Antibody replacements against a Weaselvirus minor tail protein

The target, a Weaselvirus minor tail protein or one domain of it: MRNEPFIGERFPVSEFTQSDIGAYIRFPWKSKEGQLHLIVTGELRQISYNSSEVHLNLVGISHEYGDLEEFTFPSGFEVEIVDPKEPGLI

The starting antibody Fv: VH: QVQLQESGPGLVKPSETLSLTCTVSGGSISDRNVQWGWIRQPPGKGLEWIGSIYVDVVDFYNPSLKSRVTISVDTSKNQFSLKMNSMTAADTAVYYCARLSFAKGPSRREGYGHYFDYWGQGTLVTVSS VL: QSALTQPPSVSGAPGQRVAISCTGSSANIGRYSAVHWYQQLPRTAPKLLIYGNSKRASGVPDRFSGSQSGTSASLVITGLQPEDEADYFCQSYDSSSYSEVFGTGTKVTVL

The predicted pose of the binder on its target:
Amino acid sequence: MRNEPFIGERFPVSEFTQSDIGAYIRFPWKSKEGQLHLIVTGELRQISYNSSEVHLNLVGISHEYGDLEEFTFPSGFEVEIVDPKEPGLI
Amino acid sequence: QVQLQESGPGLVKPSETLSLTCTVSGGSISDRNVQWGWIRQPPGKGLEWIGSIYVDVVDFYNPSLKSRVTISVDTSKNQFSLKMNSMTAADTAVYYCARLSFAKGPSRREGYGHYFDYWGQGTLVTVSS
Amino acid sequence: QSALTQPPSVSGAPGQRVAISCTGSSANIGRYSAVHWYQQLPRTAPKLLIYGNSKRASGVPDRFSGSQSGTSASLVITGLQPEDEADYFCQSYDSSSYSEVFGTGTKVTVL
């Protein structure tokens, strides 16, 4: 039986595949220099790898045609899978 | 290979701030695929994760301690540190620094997680007036 | 407060088999996290034994084995030796508390 994404699941970025494009994810992040603590939520549009890192390109949940924003992760980093209809998400 | 060693005071007064440093040797603290963390163990009791950090990415904290804990990194010295505010007698414990690595399971959604593969020797911190 | 429960102690004679259980929930054992195991000799730091449910860390004898089923895990020591007398802890990630969690610990006594 195929394992489907589960809302609320913590998922390692290194395990995303093409079938996961369109998933909505949420993760904590620190701004450069550590001054701001962020919670990032977005729709997964591209996945790529170099050497030991995973690059995810996201758009805002309500911005179907917005510019992609790239986040670079360690391969063991885990993100939350979220429901785009979750109250308060937007 | 990778070795970790804690340093800092063994005695802290109530309400004061604990400051510990972990020196990493035999490897780089800037390794992007590991986390660096702190665990404590009250005398005769079990282990409690305090927090961990992916350098220059994000830090994670035990929610019960988050309001008074900060982990920081000094890459030029290959060190990371723990600060814990408002210490009480309940915080008396052996404090360990450790490295966390990621385990892949047999399938994409099974058997993955982070584990502590290298530990420092531990340092006893007593909170006493 | 640990989300992973272990028996406080187990004992066996040299050469015997002992098993240590680690009981959790769907939030912290199985689909969302592997279980890892540590040995802590008296007055020393914990040492990794088993990771990813069943993989032995470097240098760990094959008489140590781990398994996971449902929301529980087990560490088995066969051919029990006097030097195996120690505290043993399981560990996993608990998705409900967003925390790495350790089991309550088990003292193994060699008779």

Residues are numbered sequentially along each chain; those marked heavy or light belong to the antibody, and all others to the target. Every structure and binding outcome here was computed, not measured.

In the starting model, heavy CDR-H2 lay against P28, W29, P74 and F77, while CDR-H3 reached F11, P12, E15, D20, G76 and E78. Heavy R32 paired with E53, and the light chain met E9 and R10. Each design was built on and compared with the best so far, called the template.

1. With Y to H at heavy position 112, the antibody was likely far tighter than the template. Both rings packed on P12. Elsewhere, heavy R32 gained a hydrogen bond to the T72 backbone and light Y32 lost contact with E9. The smaller ring may have fitted more easily, but the contacts did not explain so large a gain. This design became the template.

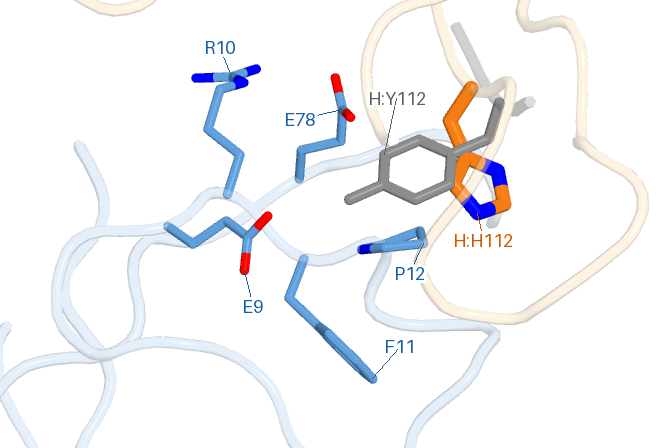
Heavy Y to H at position 112 near target E9, R10, F11, P12 and E78, with the old side chain gray, the new one orange and the target blue. Each close-up shows one of several predicted models, with close polar atoms joined by dashes; the text goes by what most predictions agree on, which may be fewer bonds.

2. Following H to Y at heavy position 114, predicted affinity fell sharply. The histidine had hydrogen-bonded to E78 and the G76 backbone, whereas tyrosine only packed on G76. Heavy F102 also lost E78, and heavy R108 came close to the like-charged R2. The longer side chain probably could not put its polar group where the imidazole had been. The template stayed.

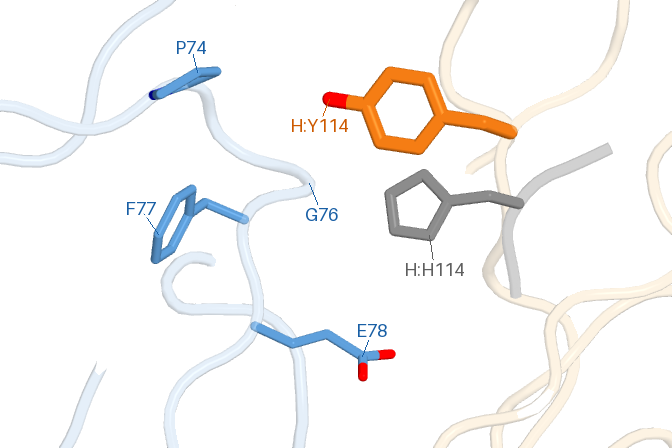
Heavy H to Y at position 114, with target P74, G76, F77 and E78.

3. Modelled binding was stronger after V to I at heavy position 57, D to E at heavy 59 and Y to I at light 32. Heavy I57 kept W29 and P74 but lost F77 and a backbone hydrogen bond with K30. The longer heavy E59 kept the salt bridge to K30 and added packing against it. Light I32 traded tyrosine's contacts with R10, P12 and E78 for F6 and E9, retaining F11; the two phenylalanines plausibly suited an aliphatic neighbour. No single replacement could be credited, and all three entered the template.

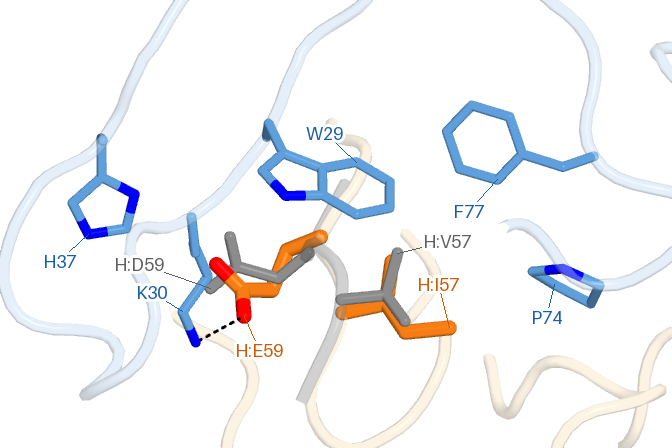
Heavy V to I at position 57 and D to E at 59, with target W29, K30, H37, P74 and F77.

4. According to the prediction, H to Y at heavy position 114 made this new template bind worse. This time tyrosine kept the hydrogen bond to the G76 backbone, but it lost both the bond and the packing with E78, and heavy F102 again lost that residue. Contact with E78 was the common casualty and so a likely cause. Histidine was kept.

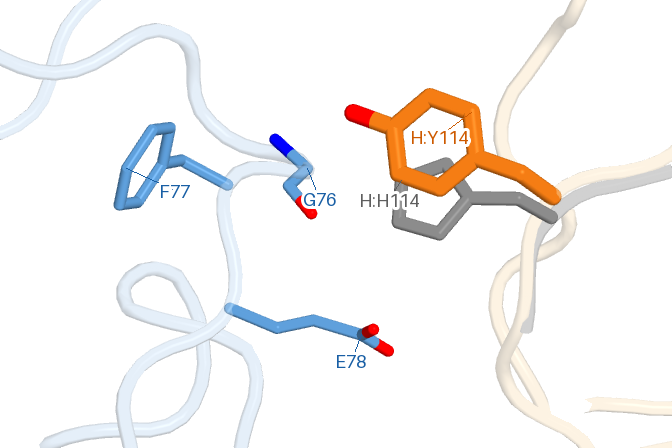
Heavy H to Y at position 114, with target G76, F77 and E78.

5. Y to W at light position 93 brought no appreciable change in predicted binding. Tyrosine had both packed on R10 and hydrogen-bonded to it; tryptophan only packed. Aromatic faces stack well against arginine, so either the bond mattered little or the broader ring made up for it. The template kept tyrosine.

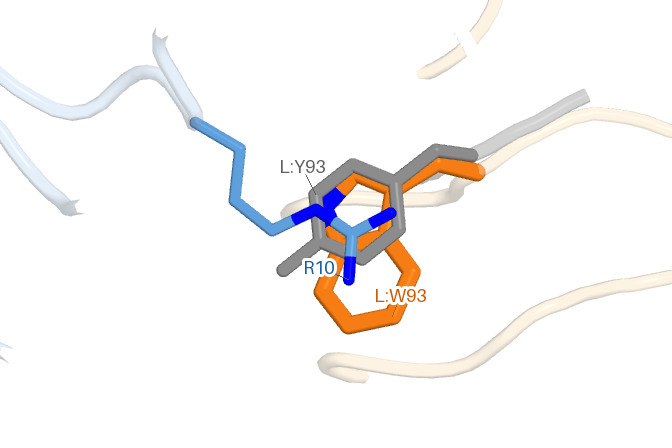
Light Y to W at position 93, with target R10.

6. F to L at heavy position 102 likely left the antibody looser than the template. Leucine touched P12, G76 and E78 just as phenylalanine had, and hydrogen bonds even appeared from heavy N33 to S75 and heavy K104 to S14. These contacts did not account for the loss, though a flat ring may have suited the space better than a branched chain. Leucine was not kept.

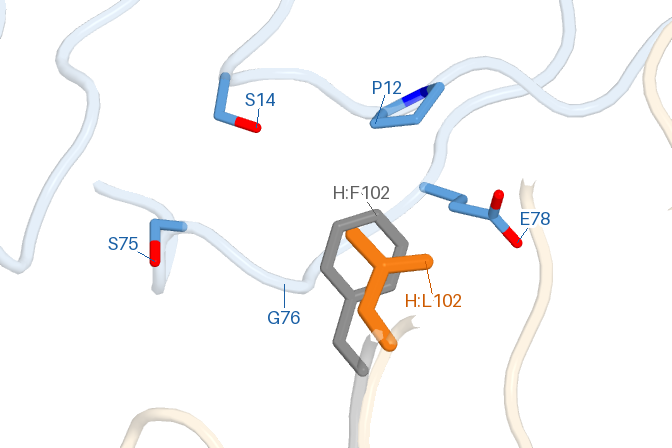
Heavy F to L at position 102, with target P12, S14, S75, G76 and E78.

7. Following R to Y at heavy position 32, H to Y at heavy 112 and Y to I at light 93, computed affinity decreased. Heavy Y32 gave up the salt bridge with E53 for packing on E53, T72, F73 and P74 and a bond to the T72 backbone. Heavy Y112 added a hydrogen bond to E15, while light I93 packed on R10 without bonding. The new contacts did not rescue the design. Undoing the first design's gain at heavy 112 may have contributed, but the replacements could not be separated, and none was kept.

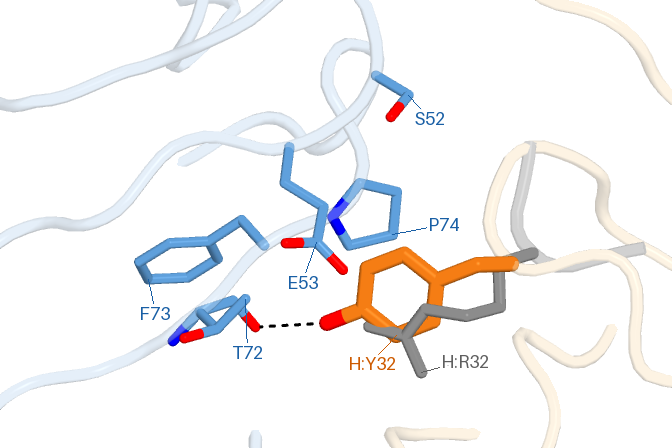
Heavy R to Y at position 32, with target S52, E53, T72, F73 and P74.

8. Predicted binding was weaker after A to P at heavy position 103, K to R at heavy 104 and Y to D at light 93. Heavy 103 made no steady contact either way, and heavy 104 merely grazed the target, at E15 before and S51 after. Light D93 lost R10 and sat near E78, although light Y98 now packed on R10. Repulsion between the carboxylates was a plausible cause, as was proline's constraint on the loop. The template stood.

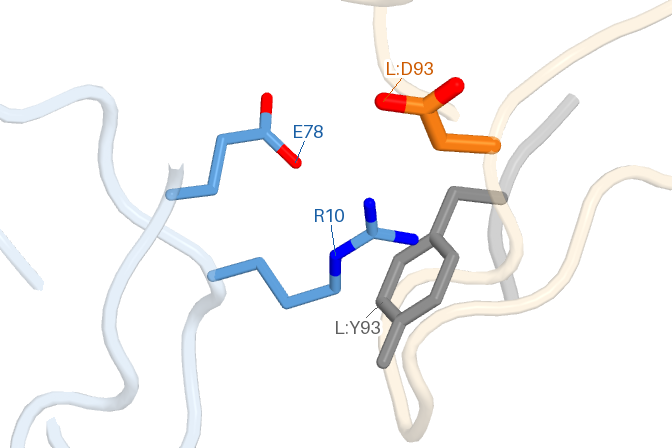
Light Y to D at position 93, with target R10 and E78.

9. According to the prediction, the design with E to D at heavy position 59, I to Y at light 32 and E to Q at light 100 bound worse than the template. Heavy D59 kept the salt bridge to K30 but no longer packed on it. Light Y32 held none of isoleucine's contacts with F6, E9 and F11, and light 100 had no steady partner in either form. This supported heavy E59 and light I32 as a pair, without isolating either, and both stayed.

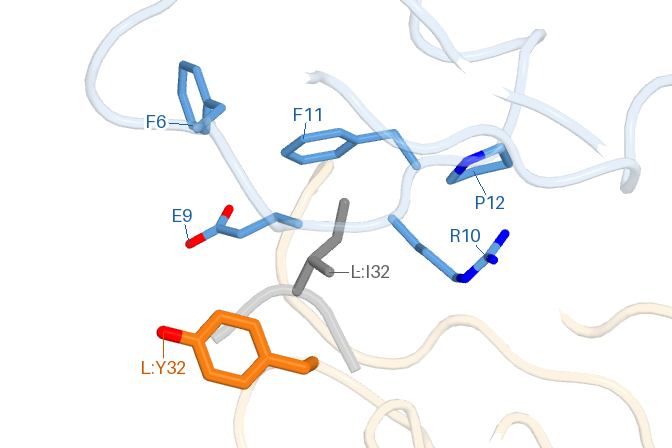
Light I to Y at position 32, with target F6, E9, R10, F11 and P12.

10. I to R at heavy position 57, H to R at heavy 114 and Y to K at light 93 gave a far worse predicted binder. The complex could not be modelled reliably, so the new contacts were unknown. Long cationic chains had replaced the residues packing on W29 and P74, bonding to G76 and E78, and lying against the already positive R10. Any of these could have upset the fit, and none was carried forward.

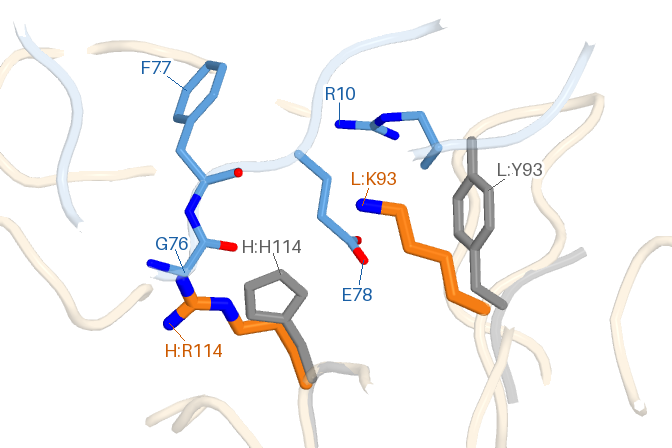
Heavy H to R at position 114 and light Y to K at 93, laid onto the earlier design's pose, with target R10, G76, F77 and E78.

11. With F to Y at heavy position 102, the antibody was likely on par with the template. Tyrosine kept the packing on P12 and G76, lost E78 and made no hydrogen bond through its hydroxyl. Set beside the leucine result, this suggested that the ring itself was useful. Phenylalanine remained in the template.

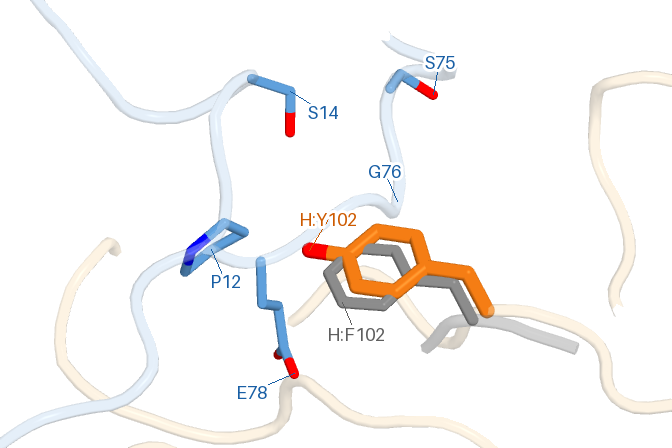
Heavy F to Y at position 102, with target P12, S14, S75, G76 and E78.

12. Following F to L at heavy position 102, R to L at heavy 108 and H to I at heavy 112, expected affinity dropped steeply. No dependable placement on the target emerged. In the template, heavy R108 had formed a salt bridge with D20 and a hydrogen bond to the E15 backbone, neither possible for a leucine side chain, and heavy H112 had packed on P12 and E15. Leucine at heavy 102 had already been unfavorable alone; the other two replacements probably deepened the loss. All were discarded.

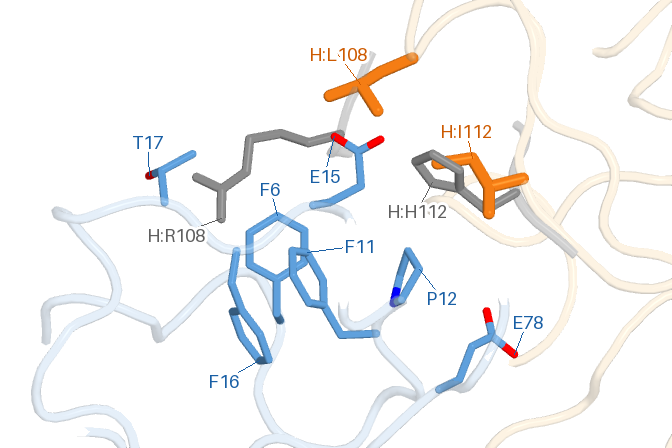
Heavy R to L at position 108 and H to I at 112, laid onto the earlier design's pose, with target F6, F11, P12, E15, F16, T17 and E78.

13. Modelled binding after I to P at heavy position 57 was weaker. Isoleucine had packed on W29 and P74, whereas proline only brushed K30. Proline reaches less far, restricts the backbone and has no amide hydrogen, any of which could have spoiled the fit against this hydrophobic patch. Isoleucine stayed.

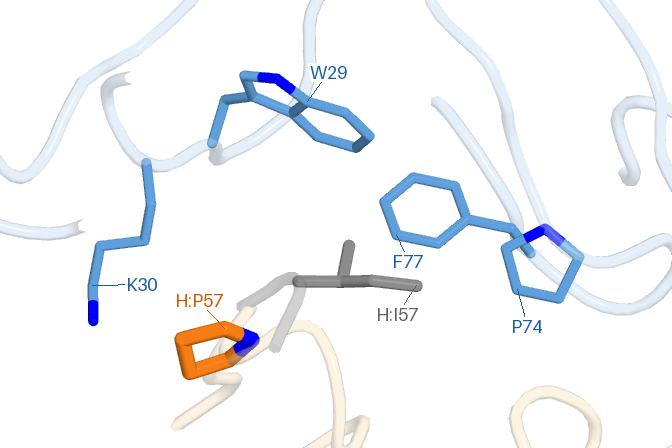
Heavy I to P at position 57, with target W29, K30, P74 and F77.

14. According to the prediction, the design with Y to T at heavy position 54, I to N at heavy 57 and Y to L at light 98 bound far worse than the template. Heavy T54 lost tyrosine's packing on P74 and F77, and heavy N57 left W29 and P74, scarcely reaching K30. Light L98 lost a hydrogen bond to E80. Two small polar residues probably left the hydrophobic patch poorly covered, though each replacement's share was unknown. The template was unchanged.

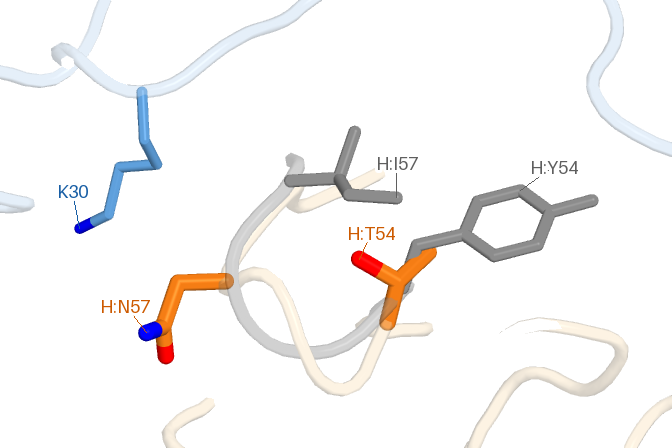
Heavy I to N at position 57 and Y to T at 54, with the old binder laid onto the new pose and target K30 drawn.

15. F to S at heavy position 60 gave a worse predicted binder. Phenylalanine had packed on P28 and F77, while serine made no lasting contact. As nothing else was replaced, this was good evidence that a large nonpolar side chain helped here. Phenylalanine was retained.

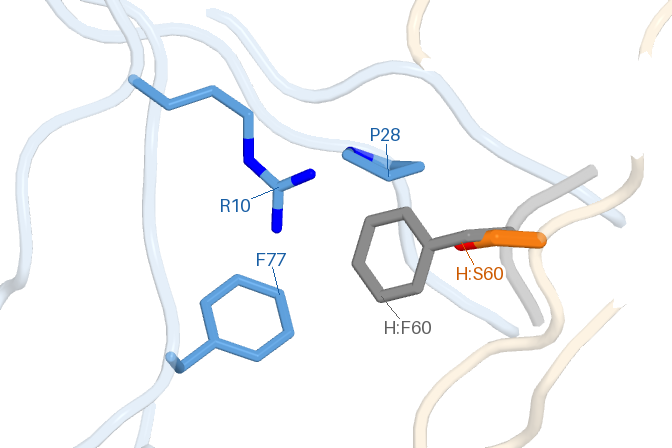
Heavy F to S at position 60, with target R10, P28 and F77.

16. F to H at heavy position 102 likely made the antibody tighter than the template. Histidine lost P12 but kept the packing on G76 and E78 and added a hydrogen bond to E78. It apparently combined the flat ring that leucine lacked with a well-placed donor, which phenylalanine and tyrosine had not supplied. This replacement was kept.

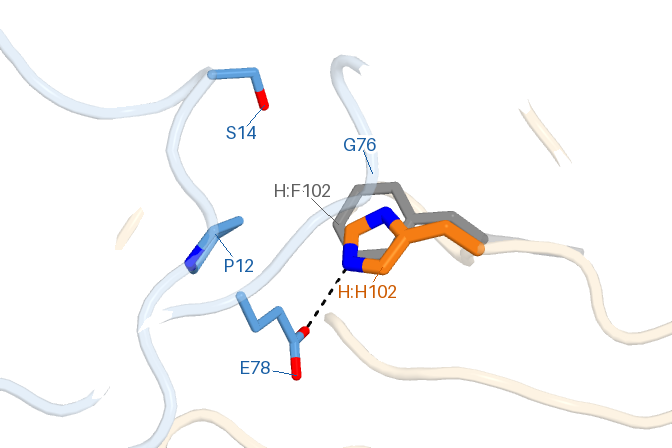
Heavy F to H at position 102, with target P12, S14, G76 and E78.

That last design was the best overall, with a confidently modelled interface and far stronger predicted binding than the start. It carried heavy I57, E59, H102 and H112 and light I32.

The final sequence: VH: QVQLQESGPGLVKPSETLSLTCTVSGGSISDRNVQWGWIRQPPGKGLEWIGSIYVDIVEFYNPSLKSRVTISVDTSKNQFSLKMNSMTAADTAVYYCARLSHAKGPSRREGHGHYFDYWGQGTLVTVSS VL: QSALTQPPSVSGAPGQRVAISCTGSSANIGRISAVHWYQQLPRTAPKLLIYGNSKRASGVPDRFSGSQSGTSASLVITGLQPEDEADYFCQSYDSSSYSEVFGTGTKVTVL

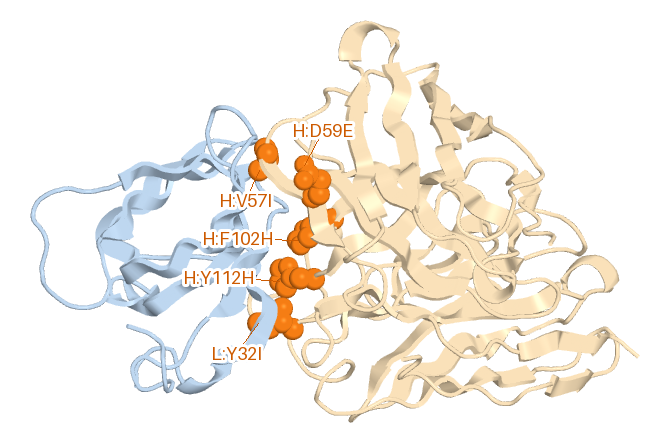
The whole final complex, with the target pale blue, the antibody pale orange and the side chains that differ from the start as orange spheres.

For this target, the predictions favored nonpolar cover over P28, W29, P74 and F77, supplied by heavy Y54, I57, V58 and F60. Around P12, G76 and E78 they favored compact polar rings: histidine beat tyrosine at heavy 112 and 114, and phenylalanine at heavy 102. Light 93 accepted either tyrosine or tryptophan against R10. Light I32 beside F6 and F11 and heavy E59 against K30 were favored too, though only tested in combination. The best model also paired heavy R32 with E53, heavy K104 with E15, heavy R108 with D20 and light R31 with E9, salt bridges whose individual worth was not isolated.

The predictions argued against proline at heavy 57, serine at heavy 60, leucine at heavy 102 and tyrosine at heavy 114. Less certainly, since the evidence came from combined replacements, they disfavored polar or charged residues at heavy 57, a small residue at heavy 54, either charge at light 93, and aliphatic residues in place of heavy R108 and H112.